Client: What is the target, and where does the binder sit?

Consultant: It is a VapC family toxin from a type II toxin-antitoxin system of Caldilineaceae. The site combines an exposed strand edge with leucine-rich helical patches bordered by charged residues.

Client: The target sequence is: MNSPVCVDASFALKLVLAETHSDLVEAMWRGWIQQDVEIYAPAHLAFECTSVIRNHVYRKEITSEAGNEAFRSLHAQPISLIDPEVLNQRAWELAKQYQRPTAYDAYYLAAAELLNCELWTADRRLARAVIGSFPLLRLVGVDATAT

My starting minibinder, 86 residues long, is: MKMFFPPDMPPEEALRLGERLVRLAERDLRGLTSGDVVRIRMVIAMFSKVRRGFRRYVRRRGADPERSRRILRRLREVIEELRRLL

Predicted complex (target, then binder):
Amino acid sequence: MNSPVCVDASFALKLVLAETHSDLVEAMWRGWIQQDVEIYAPAHLAFECTSVIRNHVYRKEITSEAGNEAFRSLHAQPISLIDPEVLNQRAWELAKQYQRPTAYDAYYLAAAELLNCELWTADRRLARAVIGSFPLLRLVGVDATAT
Amino acid sequence: MKMFFPPDMPPEEALRLGERLVRLAERDLRGLTSGDVVRIRMVIAMFSKVRRGFRRYVRRRGADPERSRRILRRLREVIEELRRLL
């Protein structure tokens, strides 16, 4: 079996919202699906993405109709959700290690450690916080290259 | 998006997911050493929950008995091996 991959909300949202690097993320996603690569995330991915899409609609950055479609499309993606309970202790430790004000993003780091697989993110702040010391992290636009 | 083994999952899909999670657990075991205690405990916790969830699914919904027993046995064996690394 191919190694799985973990993604966070910033990566997954580029799939359903037109943002910088959405074309690259879409191509990566297609490749993963075609190669039968399993995609994982902590279950709060769903909560986080739902909230971001709702915020875009509320702020009138997209229409209500576009928000409904983005929500439906995201929910339909083949992402396997890990129960965050198994990640609690490690996420706590990682948040301390990387001086995060909340443990929120540390659950994604813990999930990648659990599966010993890459974590793909589009969040530059997270990448800067752990660059050079969390070797599983990959940043869209930096670690994704055309070949 | 899915949590593992929701009650309305078709049985063949649940069997394939269980078999895939066995392979993932075996991969994790091969990549771990006794010094990796935090990760070992986290992996044990995950696959223990996976095993309990699959057993619950099979009791309630039913699935091919031989494949089901094999999935449960393989997960137990991997969890036991991981515990020996602690």

Consultant: Every structure and outcome here is computed; none of these binders has been made or tested.

Client: Round 1 edits the binder with K2R, M46F and A63G. What happens?

Consultant: Predicted binding is about unchanged, so the start remains the parent, our running best. Binder Phe46 keeps target Leu114, trading Leu115 for Ile82 and Val86. Binder Arg2 retains the backbone hydrogen bonds to target Ile79 and Leu81, and position 63 makes no steady contact.

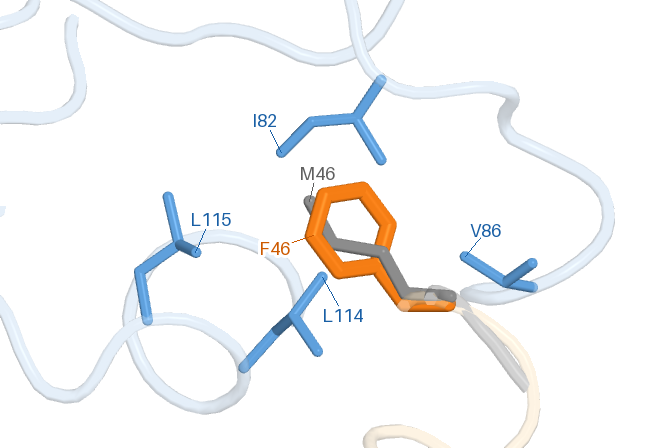
M46F, old side chain gray and new orange, with target Ile82, Val86, Leu114 and Leu115 in blue. Throughout, dashed lines are the polar contacts of just the one model drawn; a bond that most other predictions lack is treated as absent in the text.

Client: Round 2 combines K2R, D28L and M46F.

Consultant: This set is predicted to strengthen binding and becomes the parent. Binder Leu28 rests against target Leu115, which aspartate only grazed. Since the other two edits appear in the neutral first round, replacing a charge beside leucines probably makes the difference.

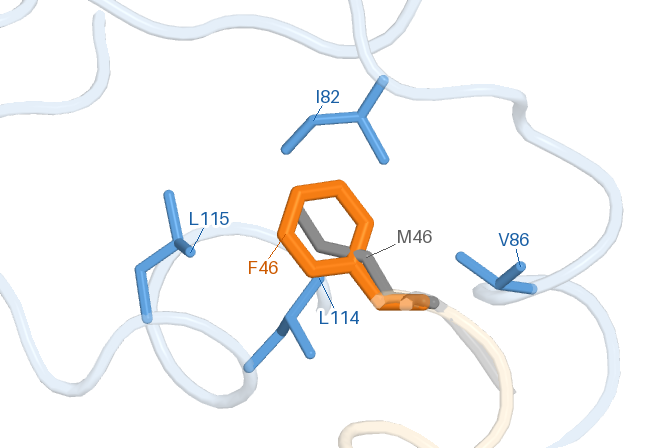
M46F beside target Ile82, Val86, Leu114 and Leu115.

Client: What about R39K and A45F in round 3?

Consultant: They are predicted to weaken binding. Binder Lys39 loses arginine's hydrogen bond to the target Glu113 backbone, perhaps through shorter reach. Binder Phe45 adds contact with target Glu85, but either edit could be responsible.

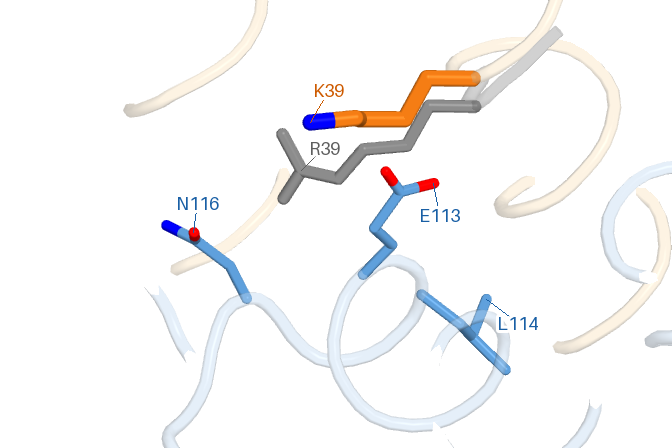
R39K near target Glu113, Leu114 and Asn116.

Client: Round 4 tries R2I and M42H.

Consultant: Modelled binding holds level, and the parent stays. Binder His42 gives up methionine's contacts with target Leu87 and Glu113 but hydrogen-bonds to the Val86 backbone, possibly compensating. Binder Ile2 keeps its backbone pairing and touches target Pro78.

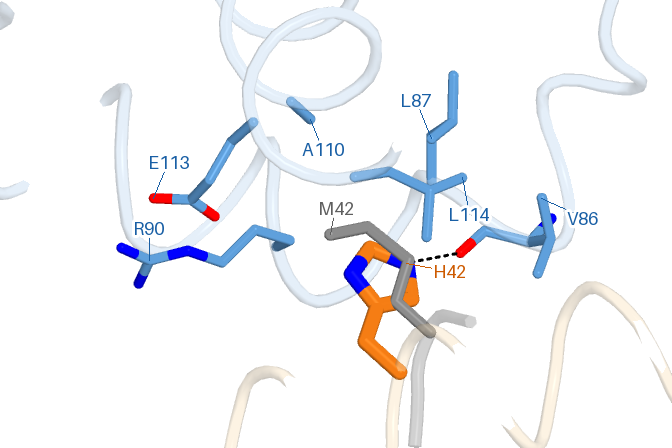
M42H among target Val86, Leu87, Arg90 and Leu114.

Client: And F4P with L21Q, in round 5?

Consultant: The pair is predicted to strengthen binding and is carried forward. Binder Gln21 hydrogen-bonds to target Tyr40, which leucine hardly reached, while binder Pro4 drops phenylalanine's contacts with target Tyr40 and Ser80. A polar partner may suit that tyrosine, though neither edit is isolated.

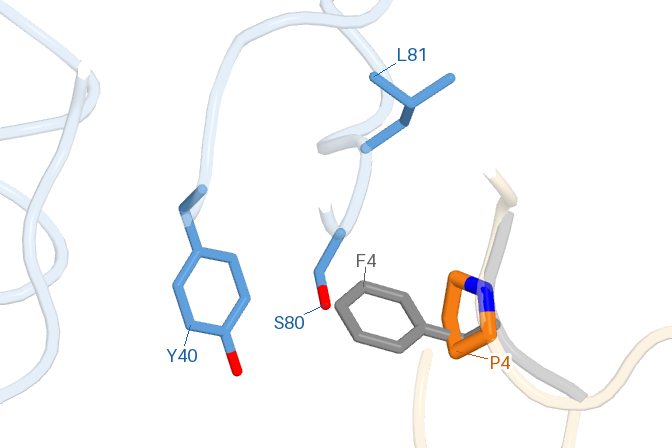
F4P beside target Tyr40, Ser80 and Leu81.

Client: Round 6 brings M3L, Q21L and F46H.

Consultant: Here the prediction is weaker binding. The hydrogen bond to target Tyr40 disappears, and binder Leu3 loses target Asp83. Binder His46 still meets target Ile82 and Leu114, but its polar ring probably suits them less.

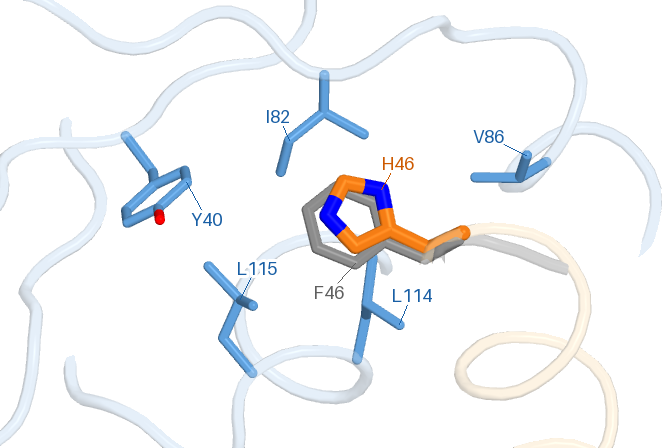
F46H near target Ile82, Val86 and Leu114.

Client: How do R2I and Q21Y fare in round 7?

Consultant: They are expected to weaken binding. Binder Tyr21 only brushes target Tyr40, losing glutamine's hydrogen bond. Binder Ile2 preserves the backbone pairing, so position 21 is the likelier cause.

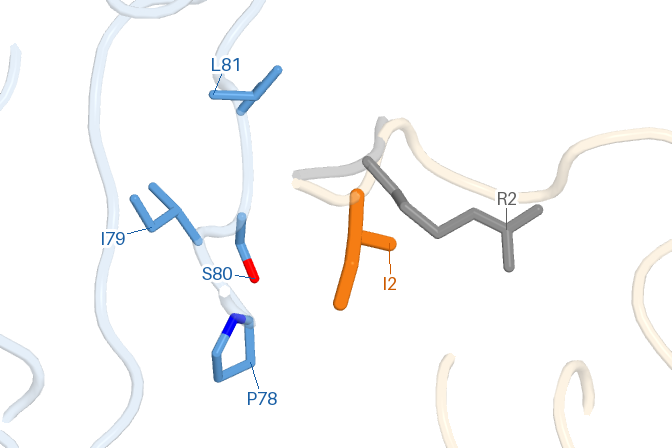
R2I alongside target Pro78, Ile79, Ser80 and Leu81.

Client: Round 8 has M1Y, M3L and K49N.

Consultant: Binding is predicted to weaken. Binder Asn49, short and neutral, loses lysine's salt bridges to target Asp83 and Glu85. Binder Tyr1 loses target Leu45 and Leu74, and binder Leu3 scarcely reaches target Leu81. Any of these losses could matter.

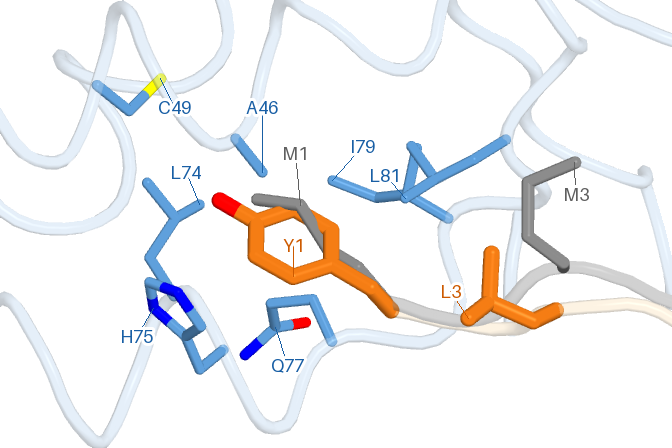
M1Y and M3L with target Ala46, Leu74, His75, Ile79 and Leu81.

Client: What of R27T, A45W and F46H in round 9?

Consultant: These too are predicted to weaken binding. Binder Thr27 loses arginine's hydrogen bond to the target Leu115 backbone. Binder Trp45 adds contact with target Glu85, and binder His46 again puts polarity against hydrophobic residues. Their effects cannot be separated.

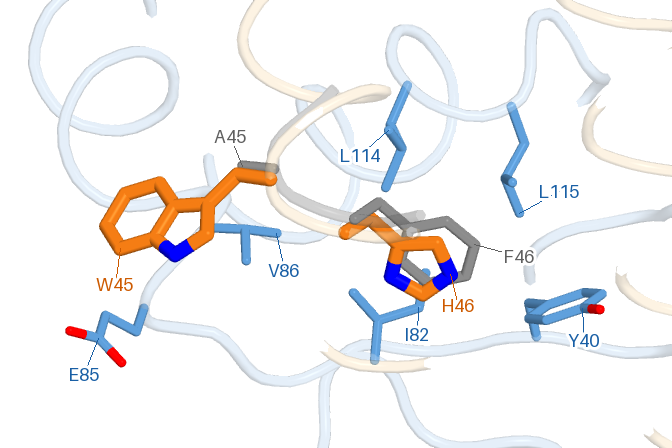
F46H and A45W near target Ile82, Glu85, Val86 and Leu114.

Client: Round 10 pairs R20K with L24V.

Consultant: Computed binding weakens. Binder Lys20 keeps the salt bridge to target Glu38 and adds one to Asp36, but binder Val24 loses leucine's contact with target Pro4. The shorter hydrophobic side chain may be the cost.

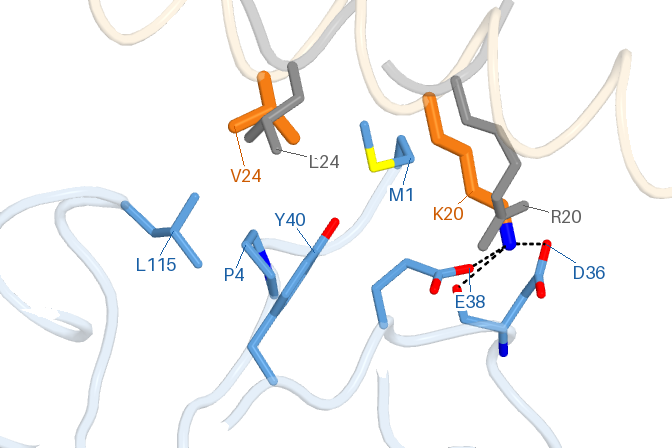
R20K and L24V with target Met1, Pro4, Asp36 and Glu38.

Client: And round 11, with R2K, L28D and V38I?

Consultant: That is predicted to weaken binding greatly. Binder Lys2 and Ile38 keep their positions' contacts, whereas binder Asp28 loses the close fit against target Leu115. A carboxylate beside leucines is the likely problem, consistent with round 2.

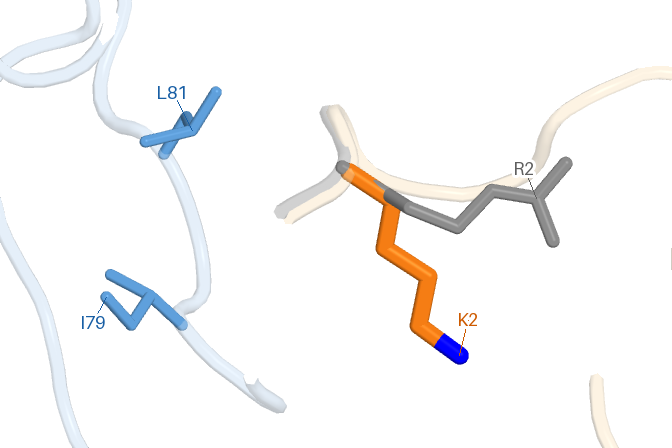
R2K beside target Ile79 and Leu81.

Client: Round 12 introduces R20Y, R39Q and K49R.

Consultant: Little change in binding is predicted, so the parent stands. Binder Gln39 preserves the bond to the target Glu113 backbone, and binder Arg49 keeps the salt bridges. Binder Tyr20 loses the salt bridge to target Glu38 but lies against it and target Met1.

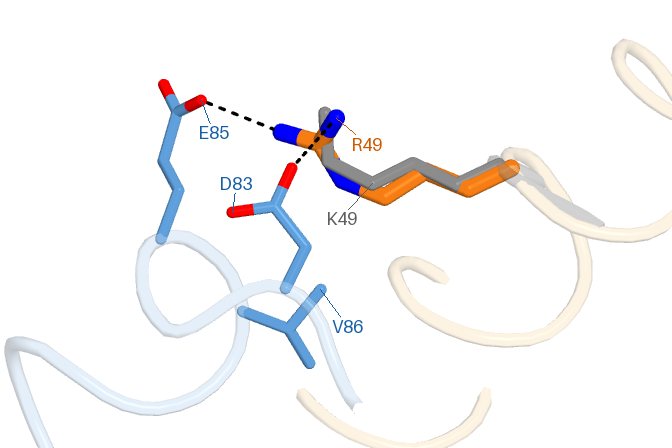
K49R with target Asp83, Glu85 and Val86.

Client: What do R20L and M42R do in round 13?

Consultant: They are predicted to weaken binding sharply. The binder cannot be placed reliably, so its new contacts are unknown. Plausibly, binder Arg42 fits poorly where methionine lay among target Leu87, Leu114 and positively charged Arg90. Binder Leu20 also cannot form a salt bridge with target Glu38.

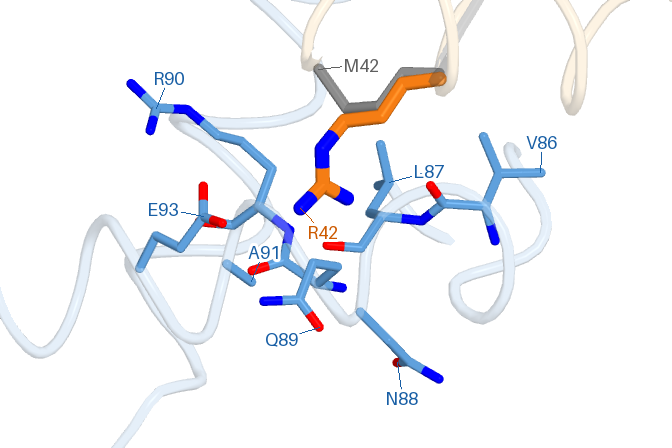
M42R laid onto the parent's pose, near target Val86, Leu87 and Arg90.

Client: Round 14 makes R2M and R39I.

Consultant: Weaker binding is predicted. Binder Met2 keeps the backbone pairing, but the side chain of binder Ile39 cannot hydrogen-bond to target Glu113. Alongside the lysine and glutamine variants, this suggests that bond matters more than charge.

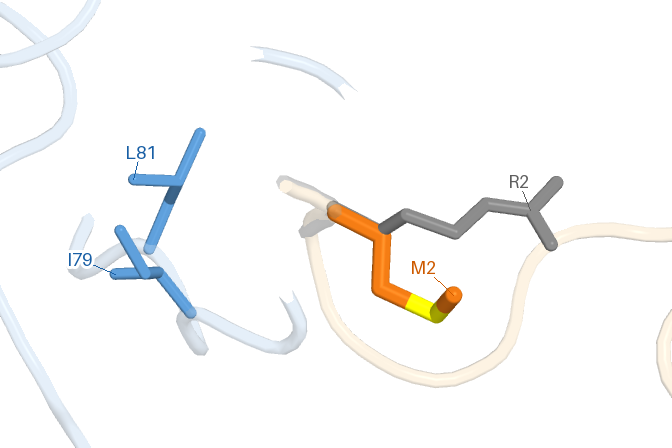
R2M beside target Ile79 and Leu81.

Client: How about V38S, V50I and L82A in round 15?

Consultant: Together they are predicted to strengthen binding, giving a new parent. Binder Ser38 exchanges valine's contact with target Arg90 for a hydrogen bond to Glu93; a hydroxyl may suit this charged rim. Binder Ile50 and Ala82 have no steady target partners, so contacts cannot explain any part they play.

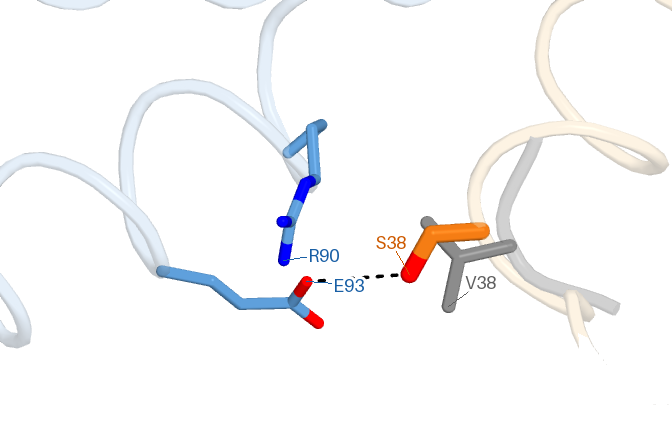
V38S with target Arg90 and Glu93.

Client: Round 16 tries M1R and R23A.

Consultant: The edits are predicted to weaken binding. Binder Arg1 leaves the pocket that methionine filled among target Leu45, Leu74 and Ile79, and the neighboring backbone pairing is lost too. The hydrophobic pocket probably rejects the charge. Binder Ala23 still touches target Met1.

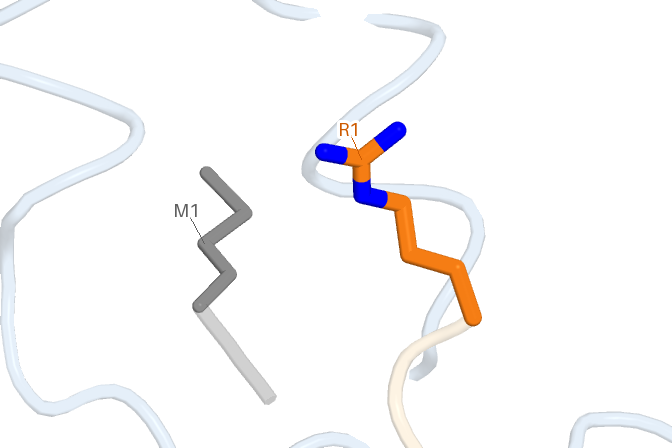
M1R, with the old binder laid onto the new pose.

Client: Which design is best overall?

Consultant: The round 15 design, predicted to bind far more strongly than the start, with a confidently modelled interface. It carries K2R, F4P, L21Q, D28L, V38S, M46F, V50I and L82A.

Its sequence is: MRMPFPPDMPPEEALRLGERQVRLAERLLRGLTSGDVSRIRMVIAFFSKIRRGFRRYVRRRGADPERSRRILRRLREVIEEARRLL

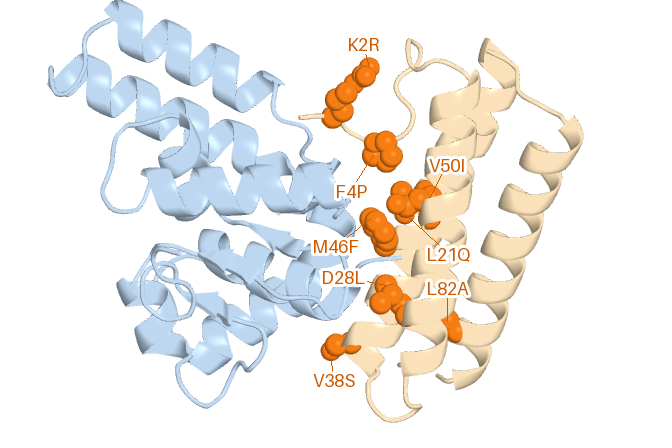
The final complex, target pale blue and binder pale orange, with changed side chains as orange spheres.

Client: So what does this target want from a binder?

Consultant: The predictions favor binder Met1 in the hydrophobic pocket, with Met3 alongside and position 2 pairing with the target strand through its backbone, which accepts varied side chains. They also favor a hydrophobic binder face of Leu24, Leu28, Met42, Val43 and Phe46 over the patch around target Leu114 and Leu115.

Around that face, they favor hydrogen bonds from binder Gln21 to target Tyr40, binder Ser38 to target Glu93, and binder Arg39 or Gln39 to the target Glu113 backbone. Lysine or arginine at binder position 49 complements target Asp83 and Glu85.

On the binder, they argue against charge at 1, 28 or 42, a shorter side chain at 24, large aromatics at 45 and histidine at 46. Because the edits come in groups, each of these preferences remains an inference.